# Reshaping a minibinder for a plant SCP domain

The target is an SCP domain-containing protein from the commelinids, a group of flowering plants. The sequence used here may be just one domain of it.

Target sequence: MRSANYASALVCAMALAMACTTLAQNSPQDFVDAHNSARAAVGVGPVSWDDNVAAYAQNYANQRIGDCQLVHSGGPYGENLFGGSSTEFTGIDAVNSWVDEKQYYDYDSNSCADGQVCGHYTQVVWQDSTAIGCARVQCDNGGIFIICNYNPAGNIVGERPY

The binding site consists mostly of loops, including Q69 to H72, G115 to C118 and the stretch around V157. The helical residues G119 and H120 and a few strand residues, such as G84, also contribute. The binder is a helical miniprotein of 70 residues that faces this surface mainly with its second helix.

Starting binder: MDEEFKKLFEEMKKEFEEVAGGKEEYVKYFMQQLLMLYADNKEMLSNEELKELLKKEHKKLIEKYKKKLK

A model of the two together, with the target as the first chain:
Amino acid sequence: MRSANYASALVCAMALAMACTTLAQNSPQDFVDAHNSARAAVGVGPVSWDDNVAAYAQNYANQRIGDCQLVHSGGPYGENLFGGSSTEFTGIDAVNSWVDEKQYYDYDSNSCADGQVCGHYTQVVWQDSTAIGCARVQCDNGGIFIICNYNPAGNIVGERPY
Amino acid sequence: MDEEFKKLFEEMKKEFEEVAGGKEEYVKYFMQQLLMLYADNKEMLSNEELKELLKKEHKKLIEKYKKKLK
């Protein structure tokens, strides 16, 4: 009876902890894993999390809380932005949205289908970008602002991502 | 994309073509930056706010690359 009560309480605590970790889609590891899945699909090496790049991303995300505009920071890193009105958008949603641009990207011509966007995808798979740092904030208007920064910067004019 | 944005992008493209001096890779790059900004913000900004954002970014890109392309 008492051992069942302790076991039930412990199981509940562990289940809550496991549910929190399994529902986490905004962690550094979530961002890294999503990037590395897309990179592995095209045979490029993995990125790793960089605390300095992440601090840059977090500082800029904090500056955008007031207006939620997806405007590039103009800093020294490559940069992908994602946002929307849903309060439920996650880091994994952002990376998936960026990687979905692959369908519009033509590697052989290094070009994007007319009227489409490919620059988020090419940065995700940019071979020479090896360090990332990302941040997610909820804006004053209820929307979500997500940023990833890349070091070295990718999307060099005229160059293929790999 | 509605017609007023198509017209805006055509105007911005012409100016990039002048600045790039025939370097088509730069025009392609500039237009991708503006298209990304449009796609990123079209759901959360009014058309007026989005046009002002695009015009501001276009001006910054023009100025930045005039210095680089000299």

Each variant is built on the best design so far, the current lead, and compared with it. Every structure and binding change here comes from computer modelling, and none has been measured.

## 1. Q to N at position 32

The binder's Q32, in helix 2, rests against the target's C112 and hydrogen bonds to the backbone of Q116, C118 and G119. Predicted affinity after the change to N is sharply reduced.

The model can no longer place the binder reliably. Asparagine keeps the amide but is one carbon shorter, so it probably cannot reach those backbone groups.

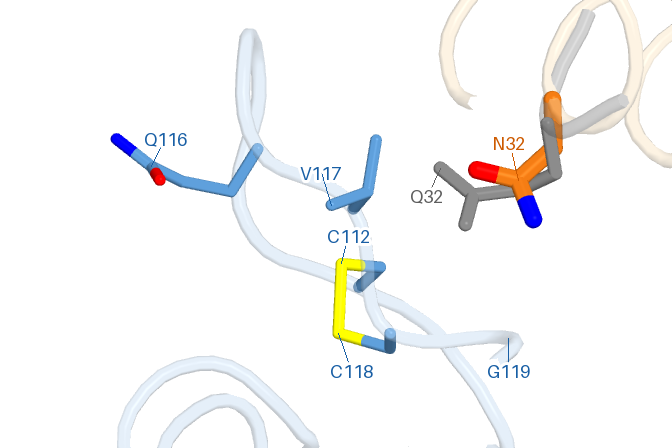
Q to N at position 32 near target C112 and Q116 to G119, with the old side chain gray, the new one orange and the target's residues blue. In every panel, a dashed line is a polar contact in that particular model; the description keeps to bonds found in a majority of the models.

## 2. Y to E at position 26

Y26, also in helix 2, lies against the target's V157. With the current lead as the baseline, glutamate keeps predicted affinity about level.

E26 only grazes V157. The aromatic ring seems dispensable, perhaps because the binder's E25 and Y29 also cover that valine.

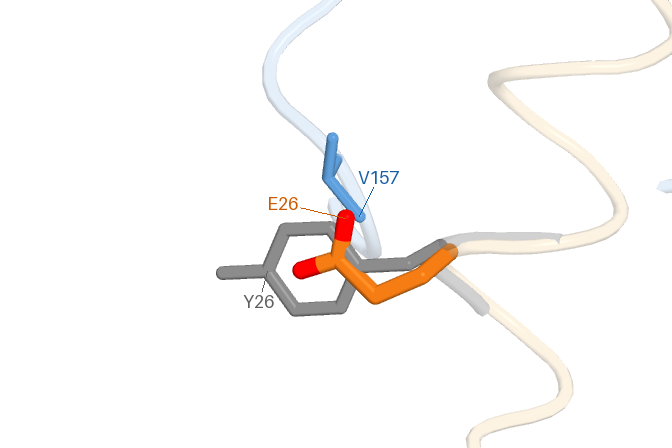
Y to E at position 26, beside target V157.

## 3. N to M at position 41

N41, late in helix 2, leans on the target's L70 and hydrogen bonds to its backbone. Methionine here is expected to weaken binding greatly.

No dependable binding arrangement emerges. Methionine could suit a leucine neighbor, but it cannot replace the amide's hydrogen bond, which is the likely loss.

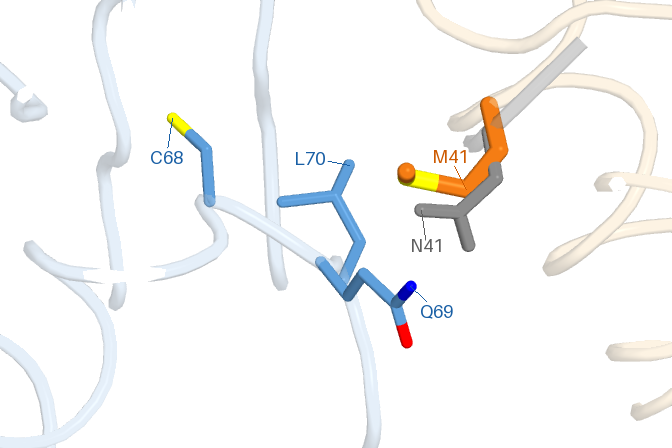
N to M at position 41, with target C68, Q69 and L70.

## 4. M to S at position 36, N to V at position 41

M36, in the middle of helix 2, covers the target's V117, G119 and H120, while N41 holds L70. With serine and valine in their places, the binder's modelled grip is much looser.

The complex is too uncertain to read contacts from. Serine gives up most of methionine's nonpolar surface, and valine has no hydrogen-bonding side chain. Since changing N41 alone is already costly, the harm from S36 is unknown.

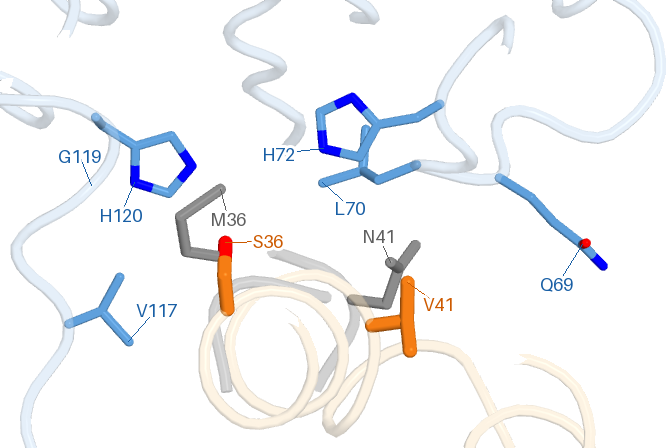
M to S at position 36 and N to V at position 41, with target L70, V117, G119 and H120.

## 5. L to I at position 35, M to G at position 44

L35 brushes the target's Q116 and V117, and M44, at the end of helix 2, sits against C68 and G84. Checked in silico, the pair looks like a downgrade.

Again the binder's placement is uncertain. Glycine removes a whole side chain, and both new residues favor helices less than the old ones, so either could be responsible.

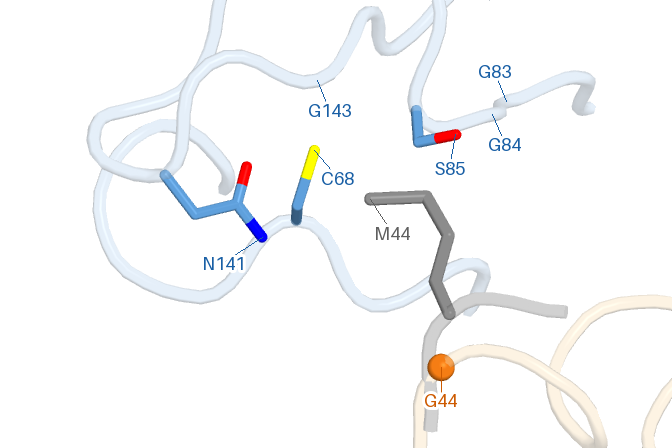
M to G at position 44, near target C68, G84 and S85.

## 6. Y to Q at position 29, M to L at position 44

Y29 contacts the target's V157, and M44 contacts C68 and G84. After these two substitutions, computed affinity is reduced.

Q29 stays on V157 and adds a hydrogen bond to the backbone of N155, while L44 meets L70 and G84. Meanwhile, the binder's Q32 loses its C112 contact and its bond to G119. That disturbance may outweigh the new bond, though it cannot be traced to either substitution.

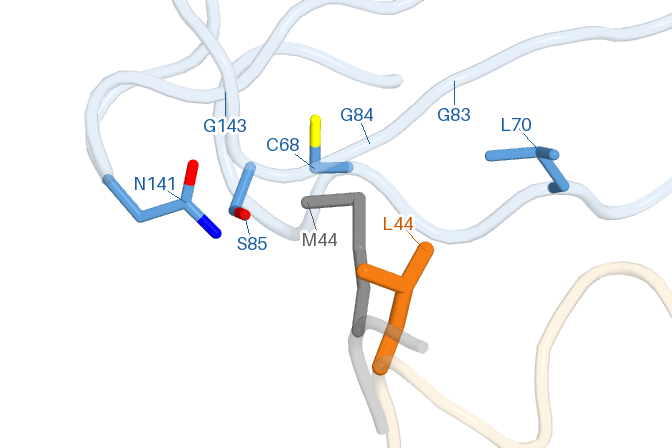
M to L at position 44, near target C68, L70 and G84.

## 7. L to I at position 53

L53, in helix 3, rests on the target's V71. Against the current lead, isoleucine raises predicted affinity, and this variant takes over.

I53 touches the same valine, and the binder's M44 loses contact with C68. The contacts do not explain the gain, although the branched side chain may fit V71 more snugly.

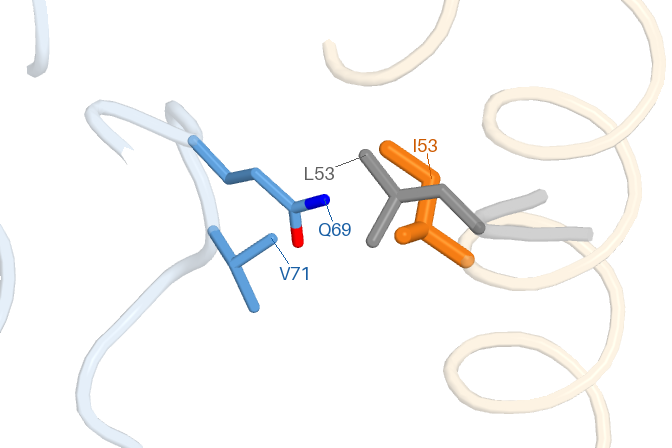
L to I at position 53, with target Q69 and V71.

## 8. Q to V at position 32

In the current lead, Q32 touches the target's C112 and bonds to the backbone of Q116 and C118. Valine is expected to weaken binding severely.

The model finds no convincing complex. Valine is short and nonpolar, so it presumably offers neither the reach nor the hydrogen bonding this loop calls for.

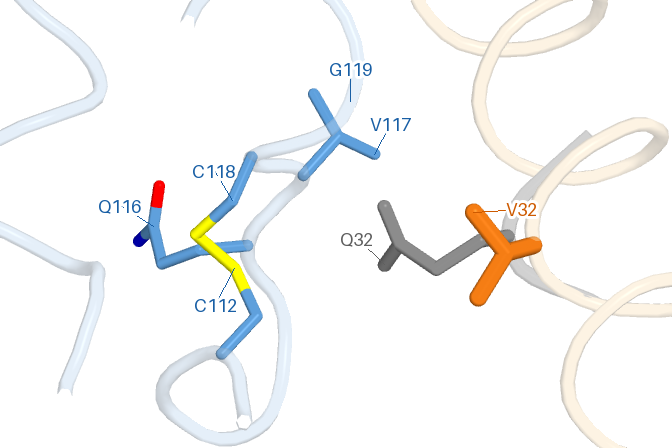
Q to V at position 32, facing target C112 and Q116 to G119.

## 9. L to Y at position 35, D to W at position 40

L35 now lies against the target's G115 and V117, and D40, also in helix 2, against L70. Swapping in tyrosine and tryptophan loosens the predicted grip drastically.

The binder has no well-defined position on the target. Two large rings may crowd the interface, but their effects cannot be separated.

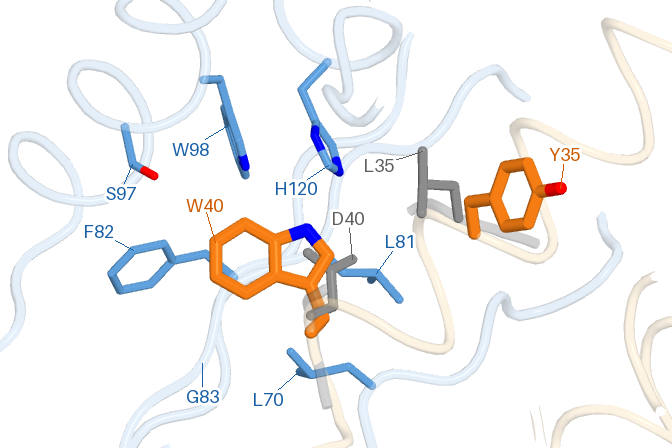
D to W at position 40 and L to Y at position 35, with target residues including L70, L81 and H120.

## 10. K to R at position 60

K60, in helix 3, makes only glancing contact with the target's H72. In silico, arginine looks like an upgrade, and the variant becomes the current lead.

R60 lightly touches G74 instead. Such a faint contact says little about the gain, though arginine's broad, flat tip may suit this loop better than lysine's.

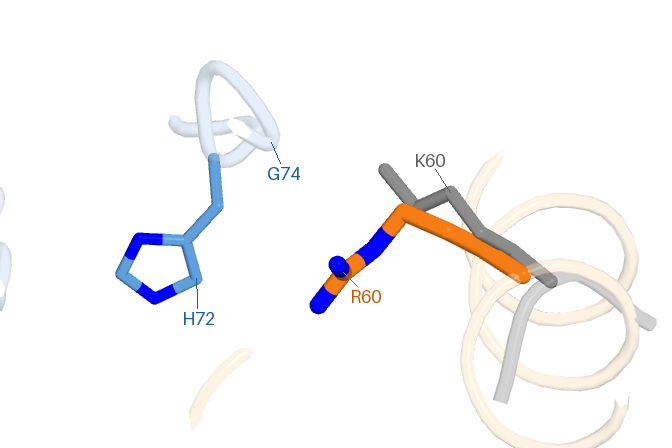
K to R at position 60, near target H72 and G74.

## 11. L to R at position 35, L to K at position 45

L35 skims the target's Q116 and V117 in this lead, and L45, in the loop after helix 2, sits on Q69. Predicted affinity after both substitutions is greatly reduced.

R35 contacts G115, K45 keeps Q69 and bonds to the backbone of D67, and the binder's M44 picks up G83. These added contacts leave the drop unexplained. One possibility is the cost of bringing two positive charges into the interface.

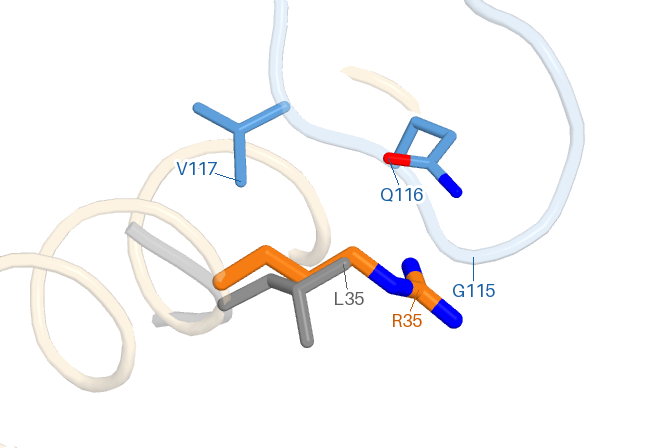
L to R at position 35, with target G115, Q116 and V117.

## 12. L to A at position 37, A to N at position 39

Both positions are in helix 2, where L37 touches the target's V71 and A39 has no consistent partner. Relative to the current lead, the pair raises computed affinity, and both substitutions are kept.

A37 no longer holds a target contact, N39 just reaches V117, and the binder's I53 gains Q69. Trimming position 37 may let helix 3 settle closer, but the credit belongs to the pair.

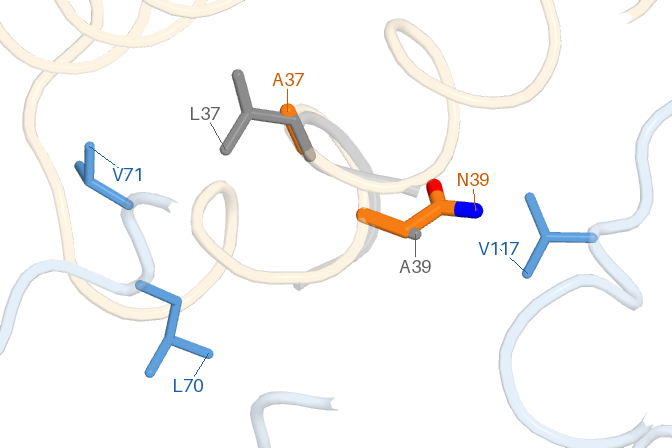
L to A at position 37 and A to N at position 39, with target L70, V71 and V117.

## 13. Q to E at position 32, L to S at position 45

By now, Q32 keeps only its hydrogen bond to the backbone of the target's Q116, and L45 still rests on Q69. Together, the substitutions are expected to improve binding, and both carry forward.

E32 lies against V117 and bonds to the backbone of C118 and G119, while S45 makes no lasting contact. Glutamate has glutamine's length, and its carboxylate is well suited to accepting bonds from backbone NH groups. That is a plausible source of the gain, though S45 may contribute.

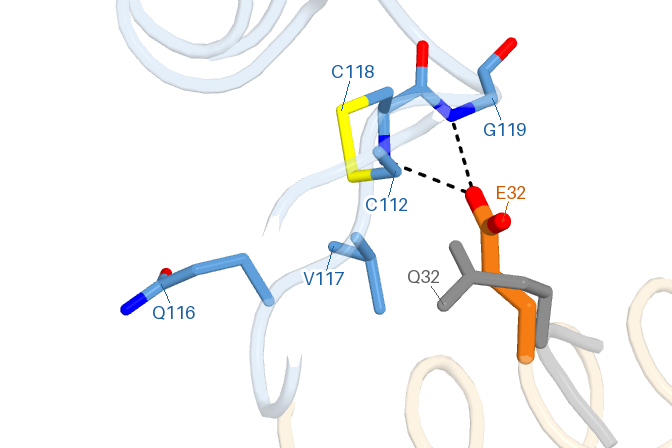
Q to E at position 32, facing target C112 and Q116 to G119.

## 14. E to R at position 57

E57, in helix 3, grazes the target's H72. With arginine there, the modelled grip stays about as it was, and the lead stands.

R57 grazes H72 too, and the binder's R60 trades its close contact with H72 for a hydrogen bond to that residue's backbone. Tolerating a charge reversal suggests that position 57 is peripheral.

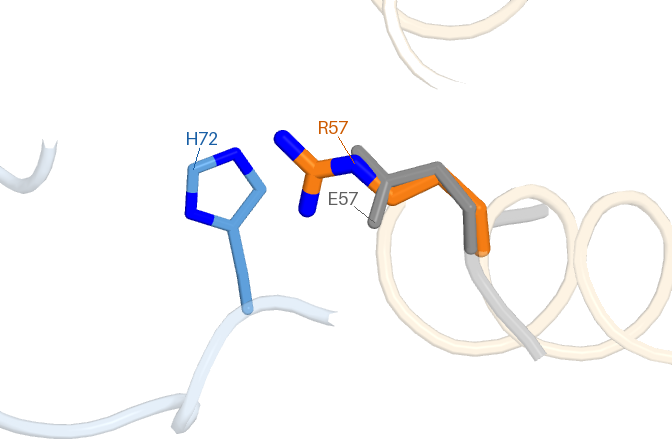
E to R at position 57, beside target H72.

## 15. E to I at position 32

E32 contacts the target's V117 and bonds to the backbone of C118 and G119. Checked computationally, isoleucine looks like a major downgrade.

I32 makes only faint contact with V117, both hydrogen bonds vanish, and the binder's M36 loses G119. Alongside the N and V results, this suggests that the position needs both length and a polar tip.

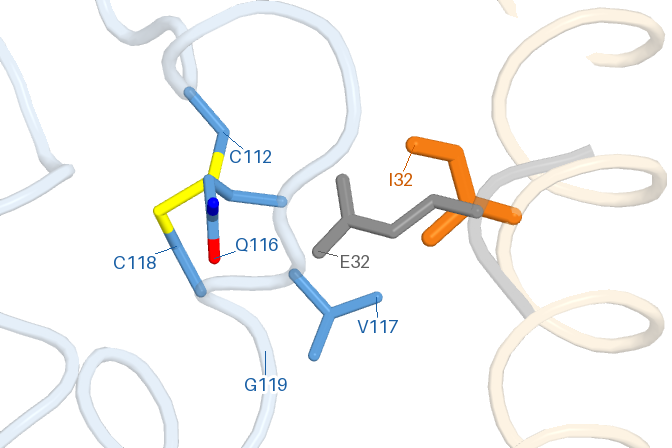
E to I at position 32, facing target C112 and Q116 to G119.

## 16. L to F at position 35, R to P at position 60

L35 sits against the target's G115 and V117, and R60 now rests on H72. After the two substitutions, predicted affinity is far lower.

F35 keeps the same partners, while P60 loses hold of the target. The binder's K56 bonds to Q69, and its E57 meets V71 and bonds to the H72 backbone, but E32 loses V117 and both hydrogen bonds. Proline may distort helix 3, or the ring may displace E32.

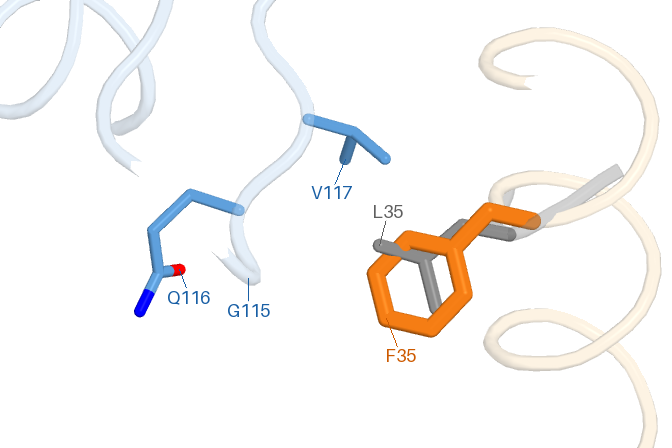
L to F at position 35, with target G115, Q116 and V117.

## 17. D to S at position 40

D40 touches the target's L70, and its hydrogen bond to H120 in the starting design is absent from this lead. Serine keeps predicted affinity near baseline and is not adopted.

S40 still touches L70. A small side chain appears to be enough here, with no need for a negative charge.

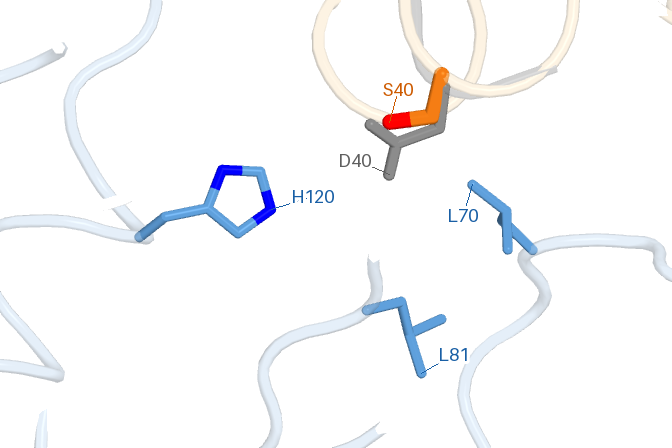
D to S at position 40, with target L70, L81 and H120.

## 18. E to R at position 25

E25, in helix 2, lies against the target's V157. Arginine is expected to leave binding essentially as is, so the lead is unchanged.

R25 keeps that contact. Both side chains have a nonpolar stem, which probably matters more to a valine than the charge at the tip.

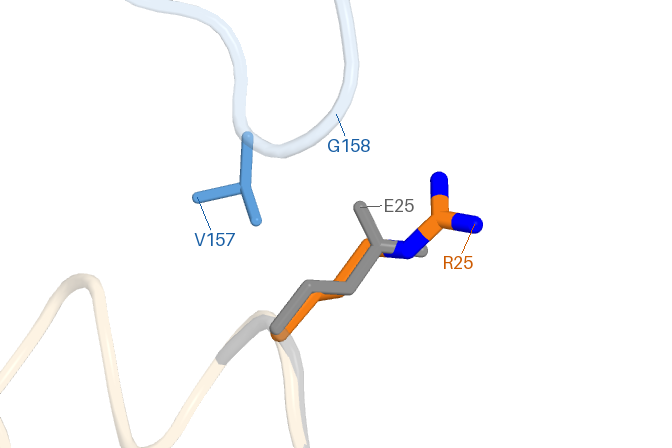
E to R at position 25, near target V157 and G158.

## The final design

The best design is variant 13, which carries Q to E at position 32, L to A at 37, A to N at 39, L to S at 45, L to I at 53 and K to R at 60. Its predicted binding is far better than the starting binder's, and the model is confident in its interface.

Final binder: MDEEFKKLFEEMKKEFEEVAGGKEEYVKYFMEQLLMAYNDNKEMSSNEELKEILKKEHKRLIEKYKKKLK

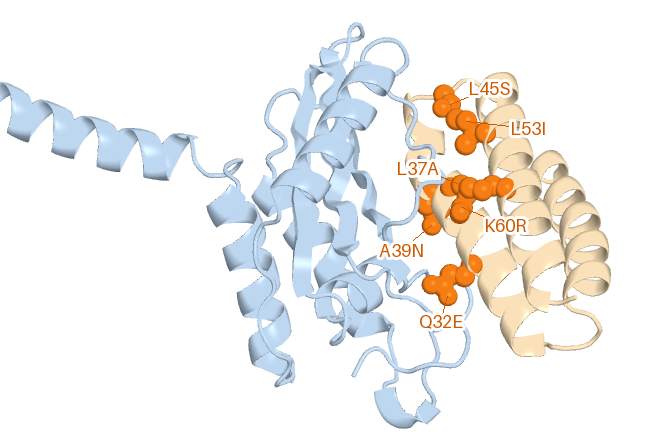
The whole final complex, with the target pale blue, the binder pale orange and the side chains that differ from the start as orange spheres.

## What this target wants

The predictions favor two polar anchors on the binder's second helix, both bonding to target backbone. Position 32 needs a long, polar side chain that reaches C118 and G119: glutamine serves, and glutamate appears in the best design. Position 41 favors asparagine, bonded to L70. Shortening the first anchor or making either nonpolar is costly in the model.

Around these, the favored design keeps nonpolar contacts: L35 on the target's G115 and V117, M36 on V117, G119 and H120, and M44 on G84 and S85. Every variant that changes these positions fares worse, but always with a second substitution, so their individual importance is uncertain.

On helix 3, the predictions prefer isoleucine at 53, against the target's Q69 and V71, and arginine at 60, by H72. A37 with N39, and S45 with E32, are supported only as pairs. Positions 25, 26 and 57 tolerate the charge changes tried, and 40 accepts serine.

Large rings at 35 or 40, positive charges at 35 and 45, and proline at 60 are best avoided, on the evidence of paired substitutions. Above all, the predictions favor preserving the two anchors, since extra contacts elsewhere do not make up for disturbing them.